The target is glycine cleavage system protein H from an unclassified Hahella: MSGTLSTLKYYSCHEWVRILASFAIVGVTEFVSGLKGAIKLSCDVDYNKVYVTGEQIGTLETQSGEALPFYIPVSGYIVAVNNHPSIDAGNPYGDGWLLIVKILEESDIAKLMTELEYDKTFRHTPMFAYA

The starting design is a 70-residue minibinder: MSAVERIIRLLESRGFITPSDAEEMREALSGLDLSDVEEEVSSLSPSSPDFPKFRKLLRKIMEKIAKALQ

Folding the sequences together gives this model.
Amino acid sequence: MSGTLSTLKYYSCHEWVRILASFAIVGVTEFVSGLKGAIKLSCDVDYNKVYVTGEQIGTLETQSGEALPFYIPVSGYIVAVNNHPSIDAGNPYGDGWLLIVKILEESDIAKLMTELEYDKTFRHTPMFAYA
Amino acid sequence: MSAVERIIRLLESRGFITPSDAEEMREALSGLDLSDVEEEVSSLSPSSPDFPKFRKLLRKIMEKIAKALQ
């Protein structure tokens, strides 16, 4: 497997983004999947629409009944939505992907958080109550 | 021609992927079972104006790649 897929980026709160050339594979981190139980993306995607960074794609529904907004991290059109993500607290980054986007604005990639920025943001949040 | 190269050429010929995409996708598809998309590939002509079929092929291929990235 190419080494270009080893670097994760992050968006909003707890969304991970894996870049494959001009495609973005998107899901949620173990903070969401491990703390909220089963995760389902409830959405009505228009596959002919160009979405803009920050648009709400839908809601993540947890087993406890919480609804969390889910946003597109980069502008583009949606290639696929995973209707049955294999949610596993130990590997939400693989079969737990939720969305695949064809990126139309390459500059959006540079605006994503690095792992360090993501860790710094949530290291200062009282997240240990959920661990 | 291999199934991977046929898929790449179909998608690239219609502008659904760039040459850079093609390079990364060849590596990502190497060794994957592509038998479930071979009929769709065979039914699609490089000159076909049926863009929804090309989009469906792209979706299936990207789903396979995403599943394999573990």

All structures and outcomes here are computed, not measured, with each effect drawn from a comparison of modelled interfaces.

The binder's fourth helix lies across the target's strands, setting Leu58, Arg59, Met62, Glu63, Ile65 and Ala66 against a largely nonpolar surface formed by the target's Leu20, Phe23, Ile25, Val79, Ala80, Trp97 and Ile100. From the binder's second helix, Asp21 and Glu24 meet the target's loop at Ala21 and Ser22.

What does Ile65Asp do to the interaction with the target? It is predicted to loosen it greatly. The binder's Ile65 rests on the target's Leu20, and with aspartate no reliable pose emerges. Burying a charge against leucine is probably costly.

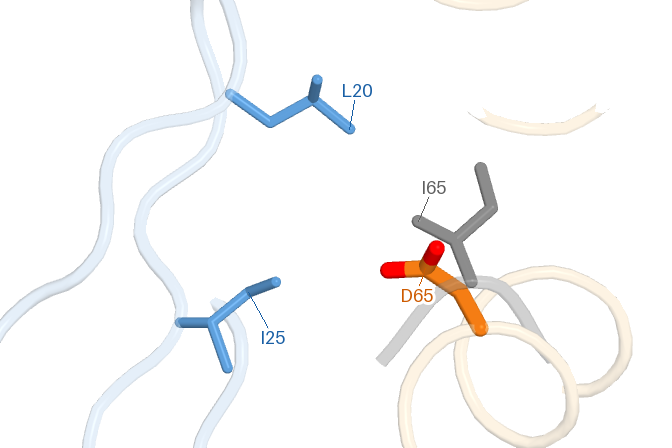
Ile65Asp laid onto the earlier pose near the target's Leu20 and Ile25, with the old side chain gray, the new one orange and target residues blue. The close-ups each come from a single predicted structure, whose polar contacts are dashed; the description keeps to bonds found in a majority of the models.

Does Arg59Phe leave the target bound more firmly than the running best does? No, less firmly, by prediction. Arginine lies against the target's Val79 and Ala80, while the ring meets Ala80 and Trp97. The binder shifts, making some new contacts but losing the hydrogen bonds from its Asp21 to the target's Ser22.

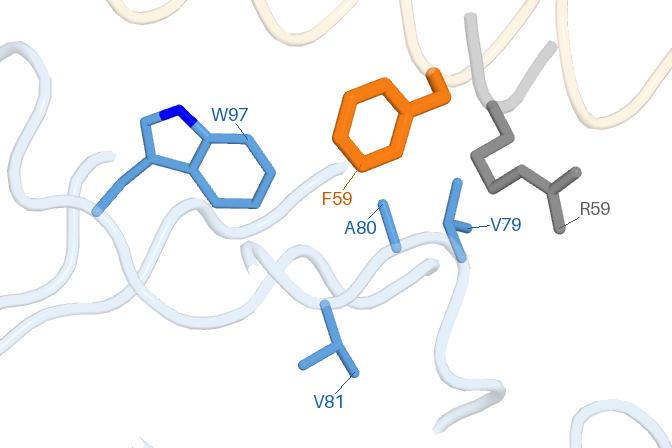
Arg59Phe with the target's Val79, Ala80 and Trp97.

How does Asp21Gln rate for binding? It is predicted to be beneficial, and it joins the running best. The longer, neutral side chain trades hydrogen bonds with the target's Ser22 for one with Glu106, which aspartate would tend to repel. The binder's Phe16 also gains a backbone hydrogen bond to Ser22 and settles against the target's Phe23 and Lys102.

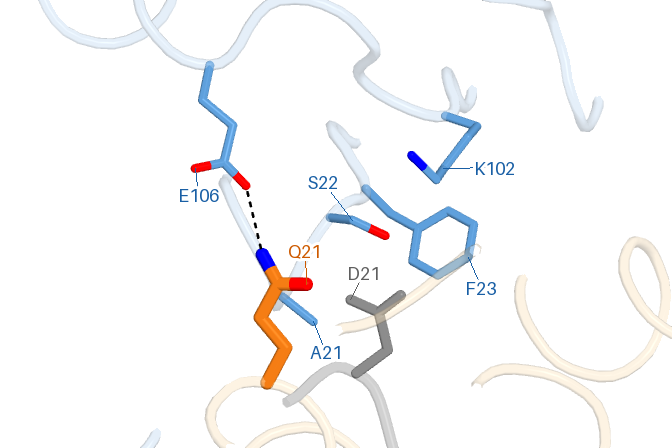
Asp21Gln with the target's Ala21, Ser22 and Glu106.

Would you expect Arg59Met to loosen the binder's hold? Yes, the modelled hold loosens. Both side chains touch the target's Ala80, so the contacts leave this unexplained, though arginine's charged tip may matter.

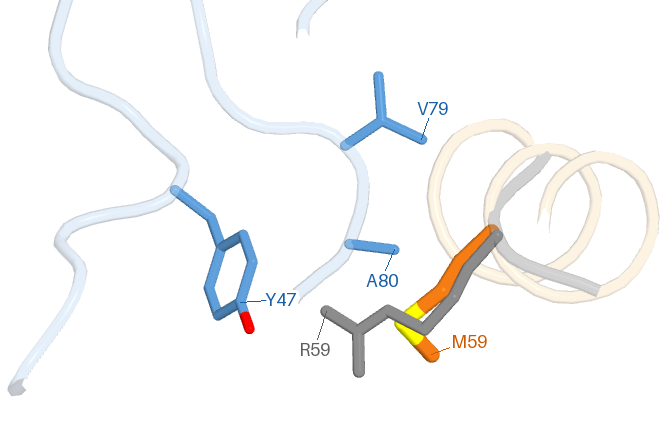
Arg59Met with the target's Tyr47, Val79 and Ala80.

How do Phe16Ala, Glu39Gly and Glu63Ala together alter the interaction? The predicted interaction is diminished. Ala16 keeps the backbone bond to the target's Ser22 but gives up the ring's contacts with Phe23, Tyr77 and Lys102. Ala63 still touches the target's Trp97, position 39 has no lasting target contact, and the binder's Gln21 loses its bond to Glu106. The round cannot apportion blame.

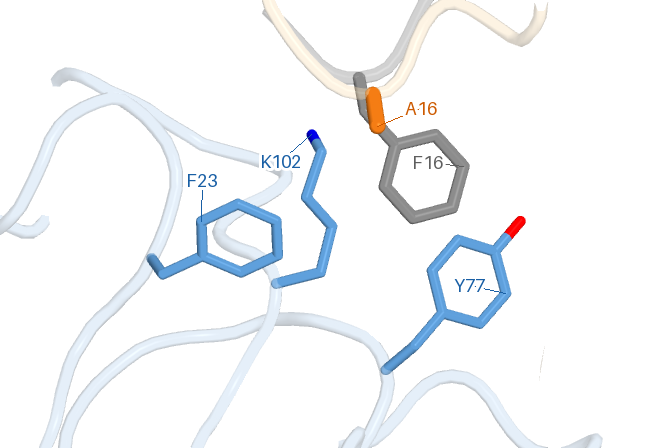
Phe16Ala with the target's Phe23, Tyr77 and Lys102.

What does Glu63Asp do to the interaction? It loosens it in the model. The shorter acid on the fourth helix still touches the target's Trp97 and even adds a hydrogen bond to it, so the contacts do not account for the decline.

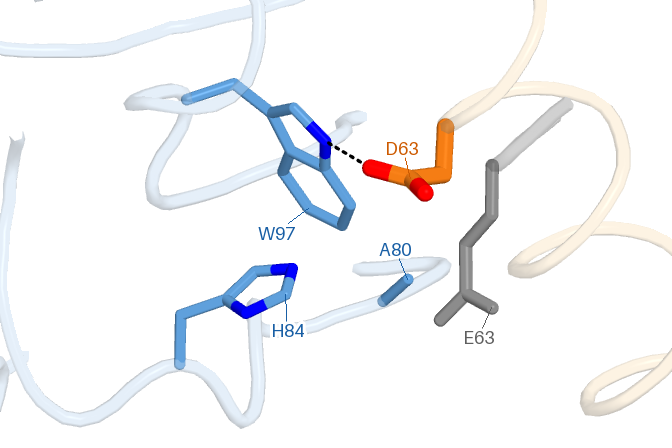
Glu63Asp with the target's Ala80, His84 and Trp97.

Do Gln21Asp, Met25Leu and Val41Ile leave the target bound more firmly? No, the prediction is less firmly. Asp21 retains only the target's Ala21, losing Ser22 and Glu106. Nearby, Leu25 keeps the target's Leu20 but swaps Phe23 for Ala21, while position 41 stays off the interface. Undoing the glutamine plausibly contributes.

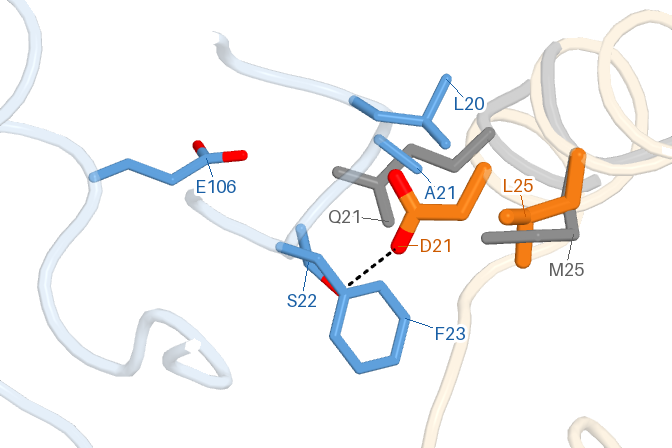
Met25Leu and Gln21Asp with the target's Leu20, Ala21, Phe23 and Glu106.

How do Phe16Leu, Glu24Phe and Met62Phe rate as a set? They are predicted to be very harmful. The binder adopts a different pose, with Leu16 out of steady contact. Phe24 leaves the target's Leu20 and Ala21 for Phe23, Ile25 and Ile100, partly where Met62 used to sit, and Phe62 moves to Trp97. The two new rings may not fit the original arrangement.

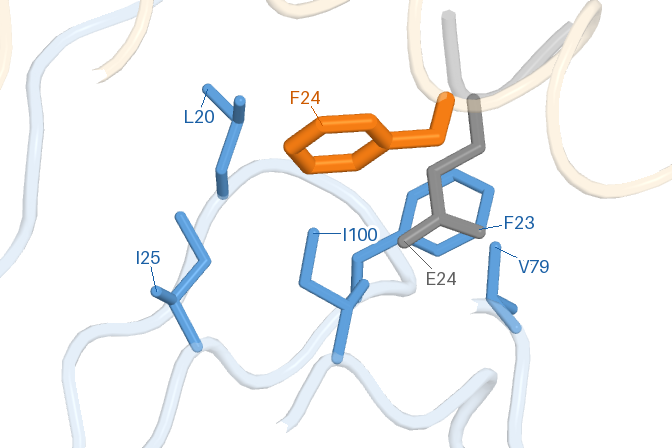
Glu24Phe, with the old binder laid onto the new pose, near the target's Phe23, Ile25 and Ile100.

Would you expect Gln21Asp, Leu44Ile and Ser48Asp to loosen the hold? Yes, the computed hold is looser. Loop positions 44 and 48 make no steady target contact. Asp21 bonds to the target's Ser22 again instead of Glu106, and the binder's Phe16 loses what it gained in the third round, which points to the aspartate as the likely cause.

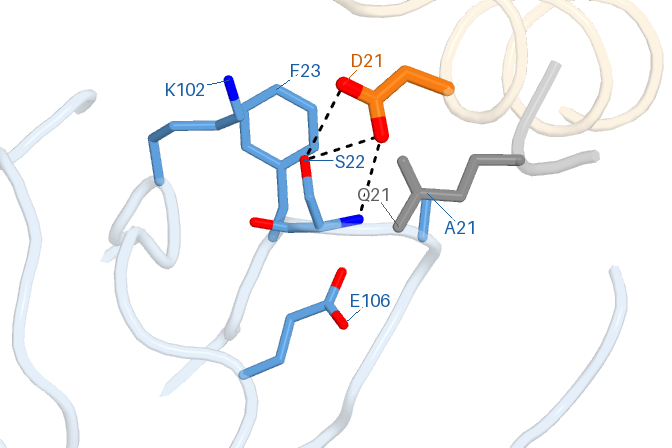
Gln21Asp with the target's Ser22, Phe23 and Glu106.

How do Glu24Met, Arg59Gln and Leu69Ala alter the interaction? It is diminished, according to the prediction. Met24 cannot make glutamate's hydrogen bond to the backbone of the target's Ala21, and it loses Leu20. Gln59 keeps the target's Ala80, while Ala69 only grazes the target's Arg18, where leucine rested. Any of the three could contribute.

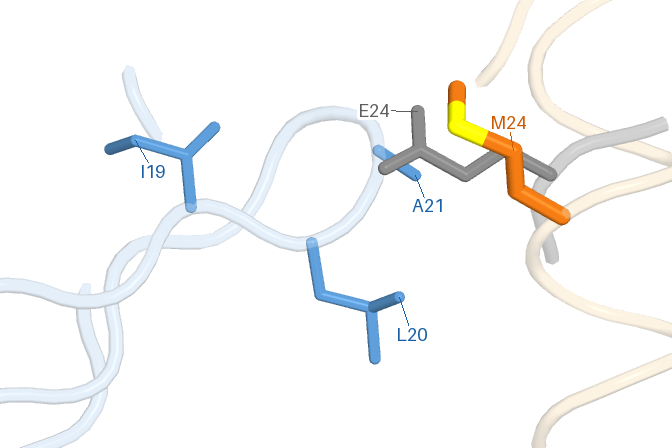
Glu24Met with the target's Ile19, Leu20 and Ala21.

What does Met62Leu do to the interaction? It is expected to loosen it. From the middle of the fourth helix, methionine spans the target's Phe23, Val79 and Ile100, but leucine misses Val79. New contacts elsewhere do not compensate, suggesting that a long, flexible chain fills this spot better.

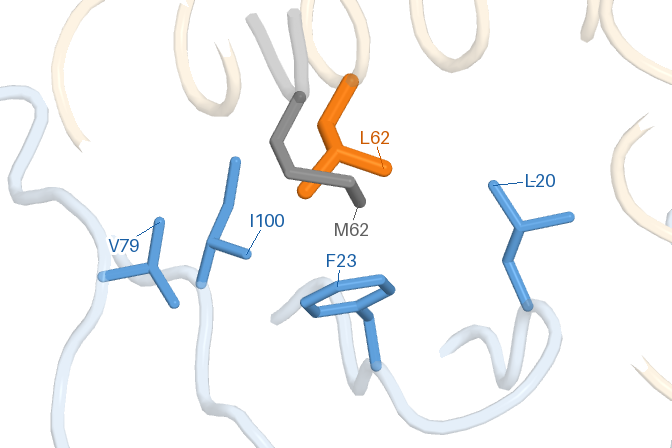
Met62Leu with the target's Phe23, Val79 and Ile100.

Do Gln21Arg, Glu24Phe and Leu69Glu leave the target bound more firmly? No, far less firmly in the model, which finds no dependable pose. The replaced residues supplied hydrogen bonds to the target's Glu106 and Ala21 and packing against its Arg18. Without a pose, the damage cannot be traced further.

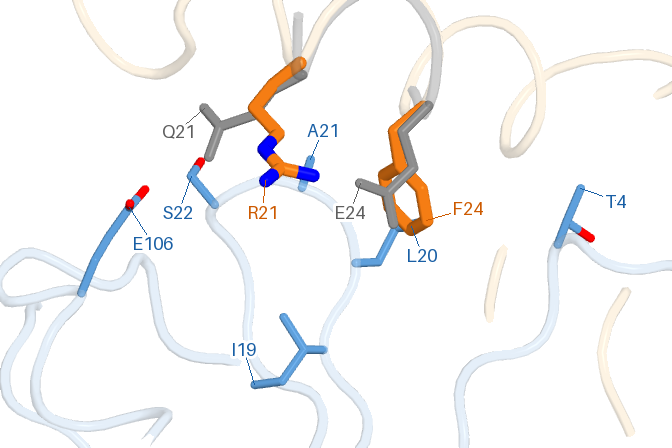
Glu24Phe and Gln21Arg laid onto the earlier pose near the target's Leu20, Ala21 and Glu106.

How do Leu11Met, Phe16Ala and Lys53Arg rate together? They are predicted to be beneficial, and all three enter the running best. Leu11 only brushed the target's Phe23, and neither Met11 nor Arg53 makes steady contact. Ala16 sheds the ring's packing but keeps its backbone bond to the target's Ser22. These contacts do not explain the gain, but the ring is evidently dispensable in this company.

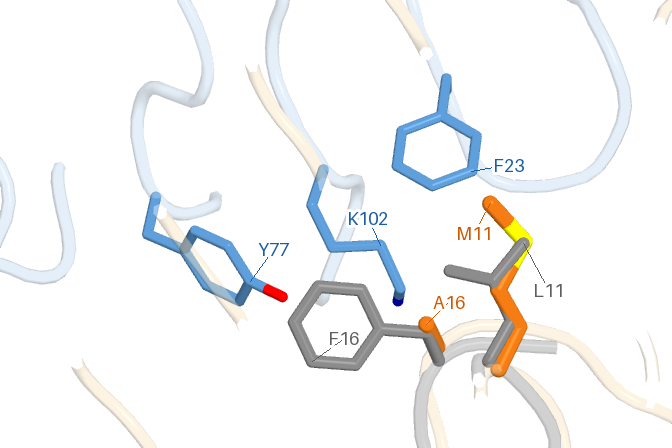
Phe16Ala and Leu11Met with the target's Phe23, Tyr77 and Lys102.

Would you expect Arg59Lys, Met62Ile and Ile65Asn to loosen the hold? Yes, sharply, by prediction. In the running best, Arg59 now touches the target's Tyr47, Val79 and Ala80 and hydrogen-bonds to the Val79 backbone, whereas lysine meets only Ala80 and Trp97. Ile62 trades the target's Val79 for Ile25, and Asn65 puts a polar group against Leu20. The pose shifts, and the binder's Glu24 and Ala28 lose Leu20.

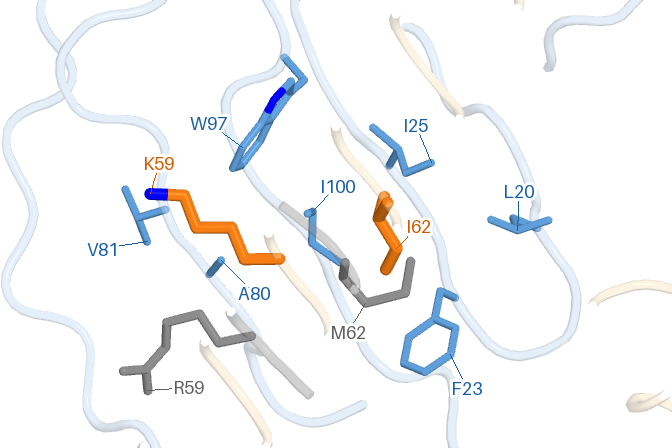
Met62Ile and Arg59Lys with the target's Phe23, Ile25, Ala80 and Trp97.

How does Thr18Ser alter the interaction? It leaves the predicted interaction essentially unaltered, and the running best keeps threonine. Neither side chain at this binder loop position makes steady contact with the target.

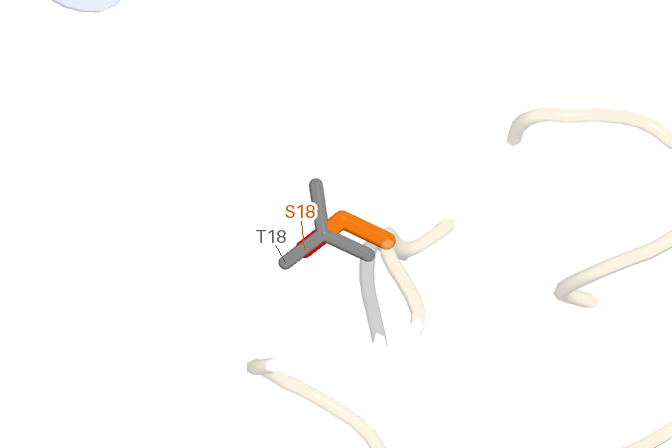
Thr18Ser, with no target residue close enough to be drawn.

What does Glu63Ala do to the interaction on its own? The modelled interaction loosens. Glutamate touches the target's Ala80 and Trp97, but alanine reaches only Trp97. Since aspartate also fell short, side-chain length probably matters here, and this edit may have contributed to the fifth round's decline.

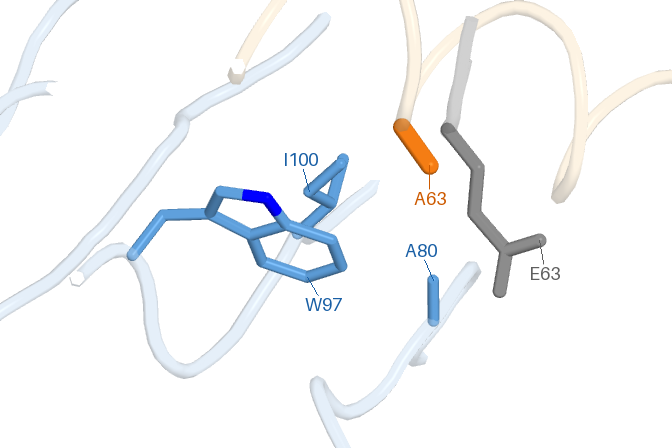
Glu63Ala with the target's Ala80, Trp97 and Ile100.

Does Arg59Leu leave the target bound more firmly? No, the prediction is much less firmly, with no trustworthy pose. Leucine has neither arginine's reach nor a donor for the backbone of the target's Val79. Phenylalanine and methionine also did worse, so this site seems to need more than nonpolar bulk.

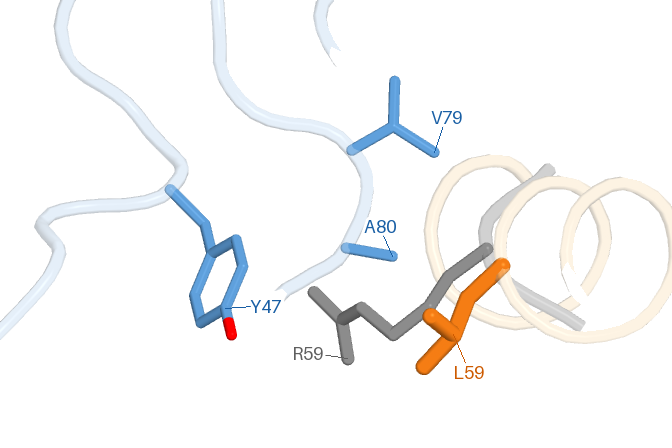
Arg59Leu with the target's Tyr47, Val79 and Ala80.

How do Ala16Thr, Leu58Phe and Gln70Glu rate as a group? They are predicted to be very harmful. Thr16 keeps the bond to the target's Ser22 and adds contacts with Phe23 and Lys102. However, Phe58 loses the target's Phe23 and scarcely reaches Val79, both of which leucine covered, and Glu70 brings a negative charge close to the target's Asp95. Lost packing and repulsion are both plausible causes.

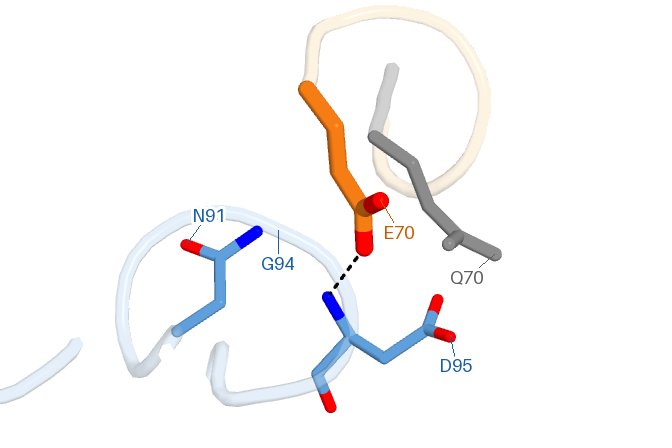
Gln70Glu with the target's Asn91, Gly94 and Asp95.

The best design overall carries Leu11Met, Phe16Ala, Asp21Gln and Lys53Arg, and its confidently modelled interface is predicted to bind far better than the starting one: MSAVERIIRLMESRGAITPSQAEEMREALSGLDLSDVEEEVSSLSPSSPDFPRFRKLLRKIMEKIAKALQ

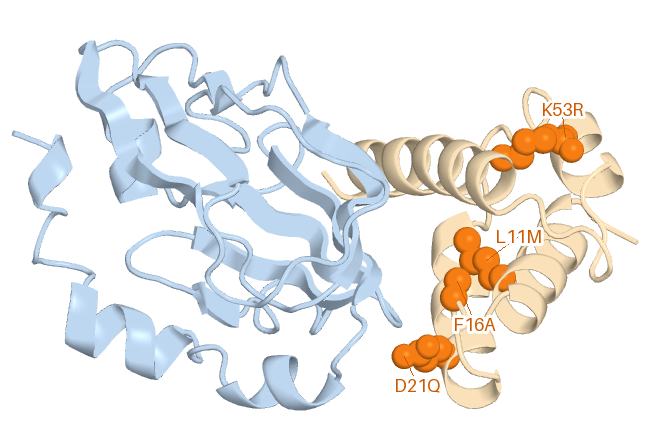
The whole final complex, with the target pale blue, the binder pale orange and the side chains that differ from the start as orange spheres.

For this target, the predictions favor a fourth helix with well-fitted nonpolar side chains: the binder's Leu58 and Met62 over the target's Phe23 and Val79, and Ile65 on Leu20. Beside them, they favor long, charged side chains, with the binder's Arg59 reaching the target's Val79 backbone and Glu63 lying across Ala80 and Trp97. At the target's Ala21–Ser22 loop, they favor the binder's Glu24, a backbone hydrogen bond from position 16, and glutamine over aspartate at 21, even though the glutamine's bond to Glu106 does not persist in the best design.

The predictions argue against replacing the binder's Arg59, shortening Glu63, or putting a branched side chain at 62 or a polar one at 65. Aromatic rings at 24, 58 and 62, and an acid at 70 beside the target's Asp95, also look unfavorable, though these were tried only alongside other edits.